The site on this bacterial acetyltransferase of the GNAT family posed a mixed chemical problem. Aromatic and aliphatic side chains lay among charged residues and backbone polar groups, so a binder had to cover nonpolar surface while finding partners for the polar atoms it screened from water.

The target sequence was: MIRNVLNGKEAYAVCLKEDGKAIGAIELKLNGHTDMTDQDDECEMGYWLGKPFWGRGIMPEAVKEMLRHAFEDCGMRKVWISYYEGNIKSKRVQEKCGFKYQWKTQDVDVPLMHEKRTGNVSLMTREDWLSGK

The starting binder, a nanobody, was: QVQLQESGGGLVQAGGSLRLSCTTSGRTSDIFVLSWFRQAPGEEREFVGAILVRLGLTYYADSVKGRFTISRDNAKNTFYLQMNSLKTEDTAVYYCAAVLFGISGGDEDFEYWGQGTQVTVSS

Structure prediction before any mutation:
Amino acid sequence: MIRNVLNGKEAYAVCLKEDGKAIGAIELKLNGHTDMTDQDDECEMGYWLGKPFWGRGIMPEAVKEMLRHAFEDCGMRKVWISYYEGNIKSKRVQEKCGFKYQWKTQDVDVPLMHEKRTGNVSLMTREDWLSGK
Amino acid sequence: QVQLQESGGGLVQAGGSLRLSCTTSGRTSDIFVLSWFRQAPGEEREFVGAILVRLGLTYYADSVKGRFTISRDNAKNTFYLQMNSLKTEDTAVYYCAAVLFGISGGDEDFEYWGQGTQVTVSS
């Protein structure tokens, strides 16, 4: 992974091991620099993975590494994450990594697709992460 | 909220070049991924390429790799799609799209879209 660190934000490229090609990204917004929380000991995680690379176990591995980093290296007590309703792959990634559903957001209008989308907010606590080893 | 506006489309002969612009406004510092898509008449929208904004890394569909380049100008809050060696099959409406940090997913989760700019490549 390629790292970029700026003032409480950490971004990493998700790369193929064989040729180093960037195929996605994962980022933490630390210390209250997020729409989800103003608490200094909470952060938000976001990721994006290109469609050809879905379903290969790549993103769960990266998410678990970032959870370890958030809880052990950065001292976070809560990690927030979201996915849009209907994105079953992202739902499975978050469930596989131990995130627990909290609530749905208000609908987001996507006019080009003639859709409204609902976000699902999930949470991973340090206590839950530690109990799962 | 982010607003996106494409410009720079037009008519160009095959083999020619054209540069599209995507001007961004609003919460531009929160843009996580910016992507270009295109849609020809009667076809589904096609992914063209993306830039992982904080990292500056780019990813392209195989059909355009080596011919198209995505770049940005931070001072102008603008992203570019440089299109070289254009082919008639590149004719389409081109859209820029963005996902802000906060939604985890991929190609089908883009939240904000421009209205599109027409590119027509004549033989």

Residues are numbered sequentially along each chain, not by an antibody scheme. All structures, and every verdict on whether a change strengthened, weakened or preserved binding, were computed rather than measured.

The first design changed leucine 57 to isoleucine in the binder's CDR2 loop, and predicted binding was essentially unchanged. Both isomers rested against the target's Ala22, suggesting that this contact tolerated either branching pattern. The starting nanobody remained the current lead.

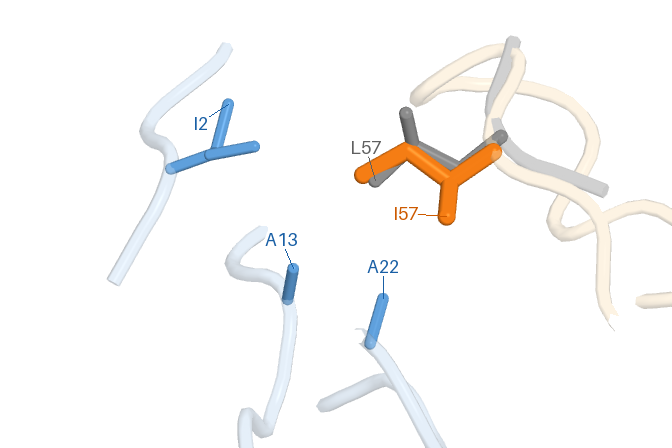
Leucine 57 (gray) to isoleucine (orange), with target residues Ile2, Ala13 and Ala22 in blue. Dashes in these pictures mark polar contacts in a single prediction; the text follows the consensus of the predictions, so the two can differ.

Changing serine 104 to proline in CDR3 gave a predicted loss. The serine had hydrogen-bonded to the backbone of target Tyr47 and used its own backbone to bond with Ser82 and Ser90. Proline lacks both a hydroxyl and an amide hydrogen and probably could not sustain this network, although no reliable structure was obtained to show it.

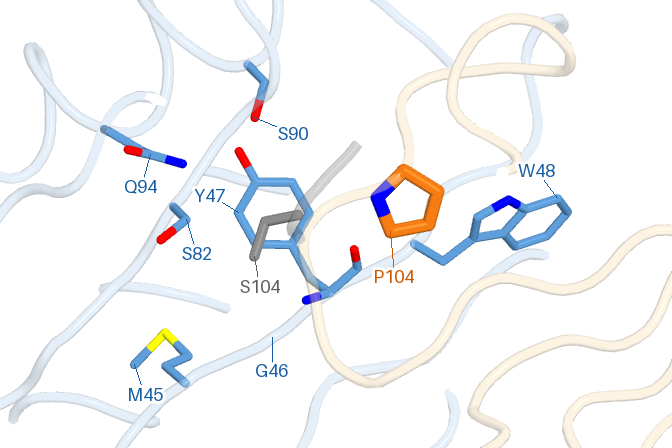
Serine 104 to proline, laid onto the earlier design's pose near target Tyr47, Ser82 and Ser90.

With valine 99 changed to asparagine, also in CDR3, the design came out level with the current lead. Valine had only grazed target Trp48, and asparagine only grazed Tyr84. Polarity seemed to matter little at so peripheral a position.

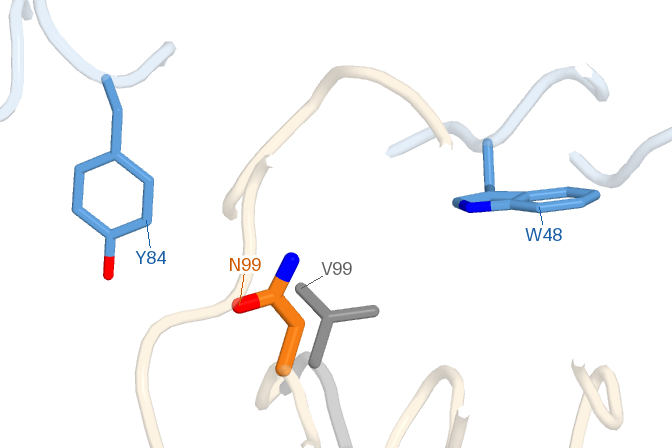
Valine 99 to asparagine, with target Trp48 and Tyr84.

Phenylalanine 101 to proline was disfavored by the calculation. This CDR3 ring had lain across the target's strands, touching Glu27, Lys29, Glu44, Met45 and Gly46. The variant could not be placed with confidence, but proline would be expected to cover much less surface and to constrain the loop.

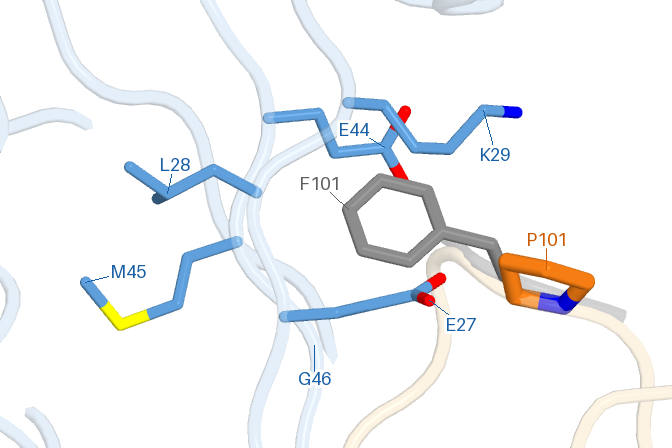
Phenylalanine 101 to proline, with target Glu27, Lys29 and Glu44 through Gly46.

A charge reversal in CDR3, glutamate 108 to lysine, left predicted binding about the same. The salt bridge to target Lys51 disappeared, while the backbone hydrogen bond to Arg117 survived. Either the ion pair contributed little, as is common near solvent, or shifts elsewhere offset its loss.

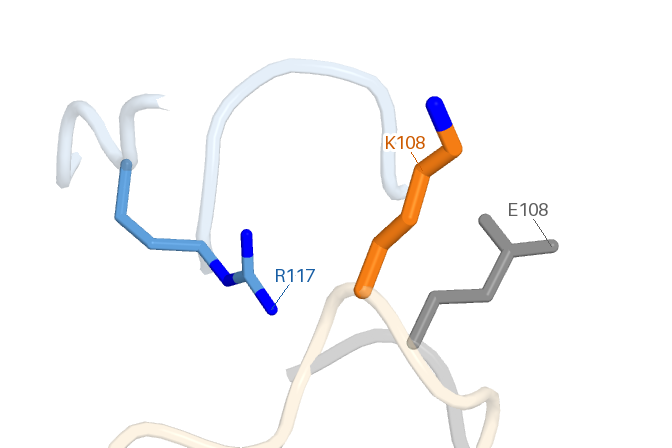
Glutamate 108 to lysine beside target Arg117, with the old binder laid onto the new pose.

Arginine 54 to serine, in CDR2, came out ahead in the prediction. Arginine had touched target Ala11 and formed a salt bridge with Glu27. Serine hydrogen-bonded to Glu27 instead, and its backbone bonded to Asn4. Elsewhere, binder Arg45 met target Leu112 and binder Leu57 met target Ile2, so the benefit may have been partly indirect. This design became the current lead.

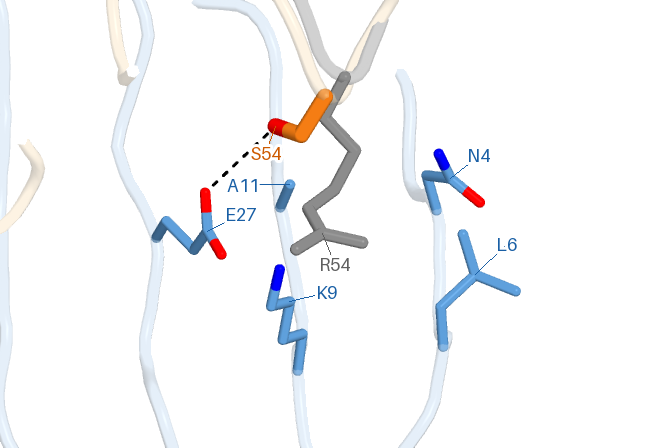
Arginine 54 to serine, with target Asn4, Ala11 and Glu27.

Changing the new serine 54 to leucine reduced predicted binding. Leucine lay against target Ala11 and Glu27 but made neither of serine's hydrogen bonds. Nonpolar contact beside a carboxylate was apparently a poor exchange.

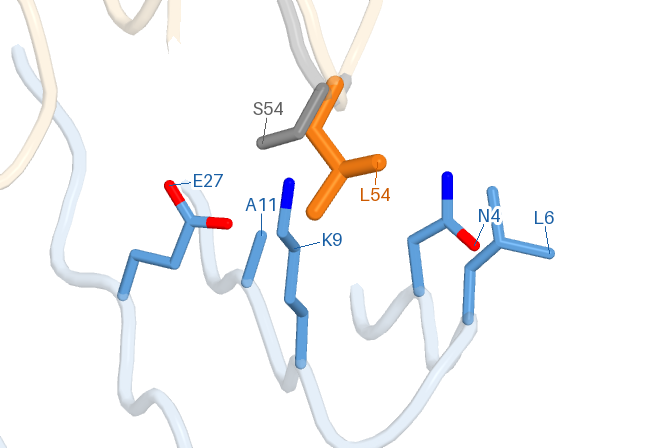
Serine 54 to leucine, with target Asn4, Ala11 and Glu27.

Glycine 106 to serine, in CDR3, came out behind in the prediction. The backbone hydrogen bond to target Trp48 persisted and the side chain reached target Trp54, but binder Arg45, Leu57 and Tyr59 each lost a contact. Making room for even a small side chain may have shifted the nanobody.

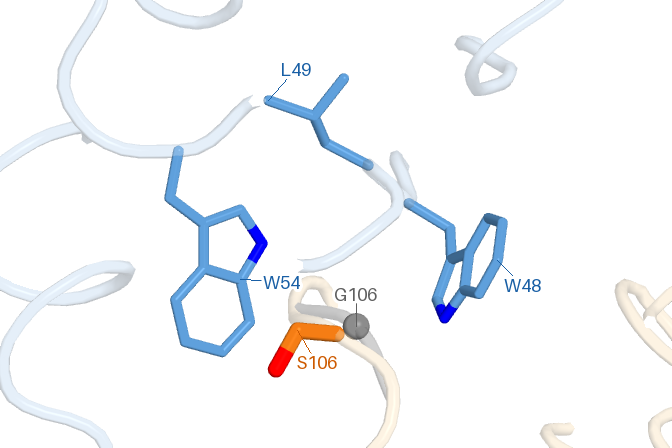
Glycine 106 to serine, with target Trp48, Leu49 and Trp54.

Leucine 55 to isoleucine brought a predicted loss. This CDR2 leucine had covered target Ala11, Tyr12 and Ala13, whereas isoleucine missed Ala11, and some contacts elsewhere also lapsed. Branching closer to the backbone probably fitted this strand less well.

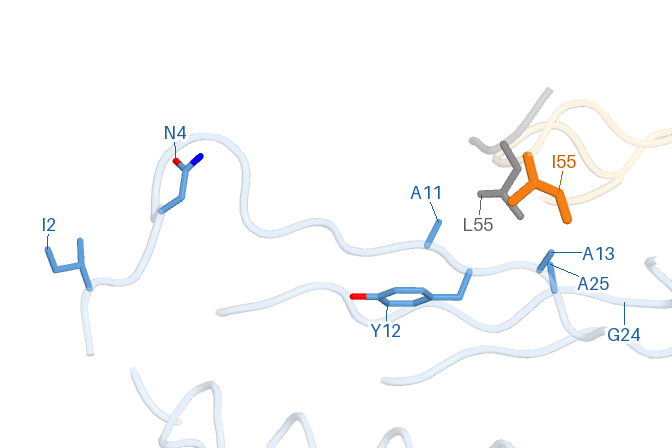
Leucine 55 to isoleucine, with target Ala11, Tyr12 and Ala13.

Changing glutamate 111 to aspartate in CDR3 greatly reduced predicted binding. Glutamate had both leaned on target Tyr84 and hydrogen-bonded to it. The variant yielded no dependable structure, but because aspartate keeps the charge and is one methylene shorter, insufficient reach was a plausible cause.

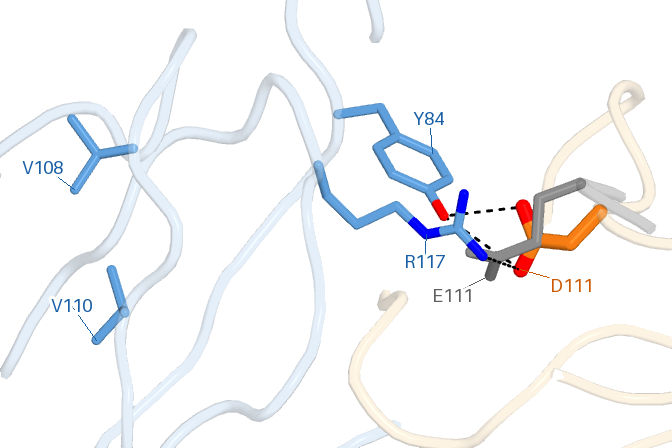
Glutamate 111 to aspartate, with target Tyr84 and Arg117.

Back in CDR2, serine 54 to glycine was disfavored by the calculation. Glycine preserved the backbone bond to target Asn4 but offered nothing to Glu27. Together with the leucine result, this suggested that a polar side chain was useful here, although both variants also lost the contact between binder Leu57 and target Ile2.

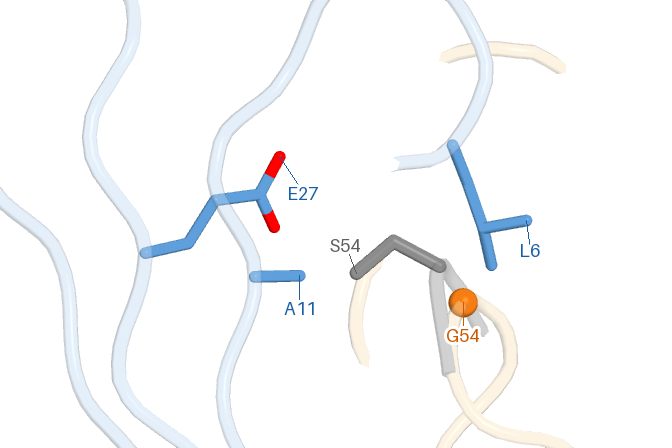
Serine 54 to glycine, with target Leu6, Ala11 and Glu27.

Leucine 52 to phenylalanine, in the same loop, produced a predicted gain. The ring kept leucine's contacts with target Gly24, Ala25 and Trp48 and extended to Ala22 and Ile23. A broad, flat side chain probably suited this stretch, where small residues leave the backbone accessible. The change joined Ser54 in the current lead.

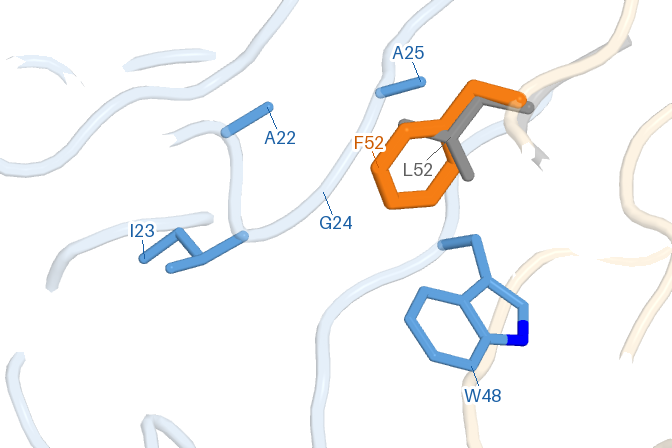
Leucine 52 to phenylalanine, with target Ala22 through Ala25 and Trp48.

When aspartate 107 was changed to glutamate in CDR3, predicted binding improved. Both residues touched target Trp48 and Lys51 and hydrogen-bonded to the Lys51 backbone, so these contacts did not explain the difference. Binder Phe32 did pick up a contact with target Trp48, which may have helped. Glu107 was carried forward.

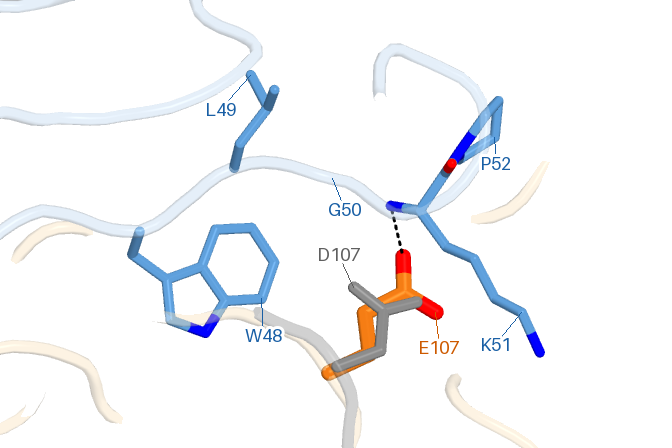
Aspartate 107 to glutamate, with target Trp48, Gly50 and Lys51.

Serine 54 to arginine, restoring the starting residue, was now favored by the calculation. In the current lead, serine no longer bonded to target Glu27 and retained only its backbone bond to Asn4. Arginine lay along Glu10, Ala11 and Glu27, and its salt bridge went to Glu10 rather than Glu27. The intervening changes may have altered how the loop sat, reversing the earlier preference. This design became the current lead.

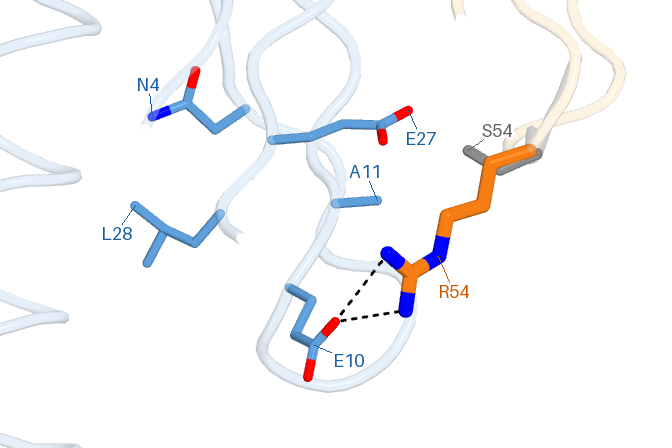
Serine 54 to arginine, with target Asn4, Glu10, Ala11 and Glu27.

Aspartate 109 to leucine, in CDR3, came out behind in the prediction. Leucine kept the contact with target Tyr84 and the backbone bond to Arg117, but its side chain could not hydrogen-bond to Asn87. Binder Glu108 took over that bond, while it and Glu107 lost their polar links to target Lys51. The cost therefore seemed to spread along the loop.

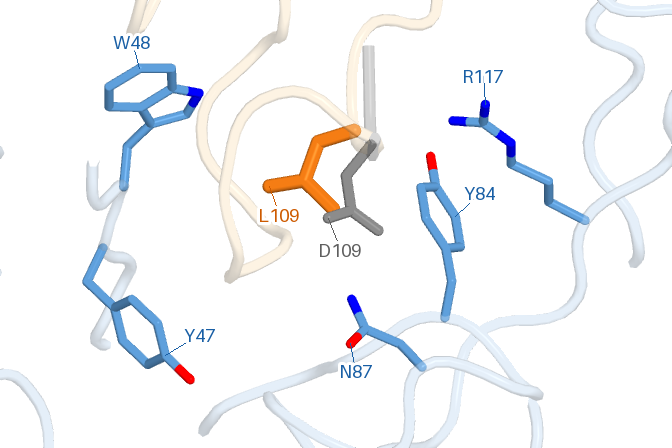
Aspartate 109 to leucine, with target Tyr84, Asn87 and Arg117.

Serine 104 to leucine caused a large predicted loss. Leucine touched target Tyr47 and Ser90 but made none of serine's hydrogen bonds, and the backbones of binder Asp109 and Phe110 lost their bonds to target Arg117. As with proline, the result pointed to a position suited to a small hydrogen-bonding residue.

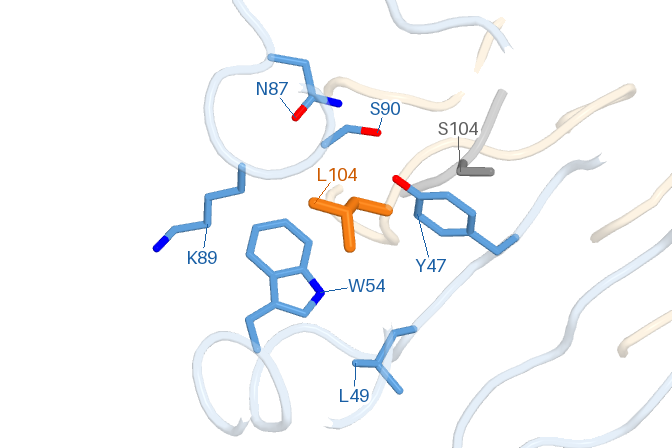
Serine 104 to leucine near target Tyr47 and Ser90, with the old binder laid onto the new pose.

The best design came out far ahead of the starting nanobody in the prediction. With position 54 back at arginine, it differed only by leucine 52 to phenylalanine and aspartate 107 to glutamate, and its interface was modelled with confidence.

Its sequence was: QVQLQESGGGLVQAGGSLRLSCTTSGRTSDIFVLSWFRQAPGEEREFVGAIFVRLGLTYYADSVKGRFTISRDNAKNTFYLQMNSLKTEDTAVYYCAAVLFGISGGEEDFEYWGQGTQVTVSS

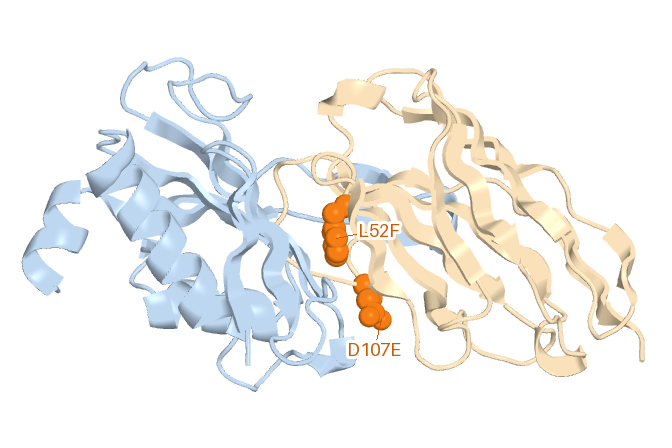
The whole final complex, with the target pale blue, the binder pale orange, and binder Phe52 and Glu107 as orange spheres.

Overall, the predictions favored a binder that laid aromatic rings on the target's strands and held CDR3 in place with hydrogen bonds. The preferred packing came from binder Phe52 and Phe101, supported by Leu55, with Phe32, Tyr59 and Phe110 also gathered around target Trp48. In CDR3 the calculation favored a small serine at 104, glycine at 106, a polar aspartate at 109, and the longer glutamate over aspartate at both 107 and 111. Binder position 54 did best with a side chain able to engage a target glutamate, serine or arginine depending on the rest of the design, while 57, 99 and 108 tolerated the single changes tried. The predictions argued against proline at 101 or 104, isoleucine at 55, glycine at 54, and leucine in place of the hydrogen-bonding residues at 54, 104 and 109. Leucine at 104 and a shortened acid at 111 carried the largest predicted penalties.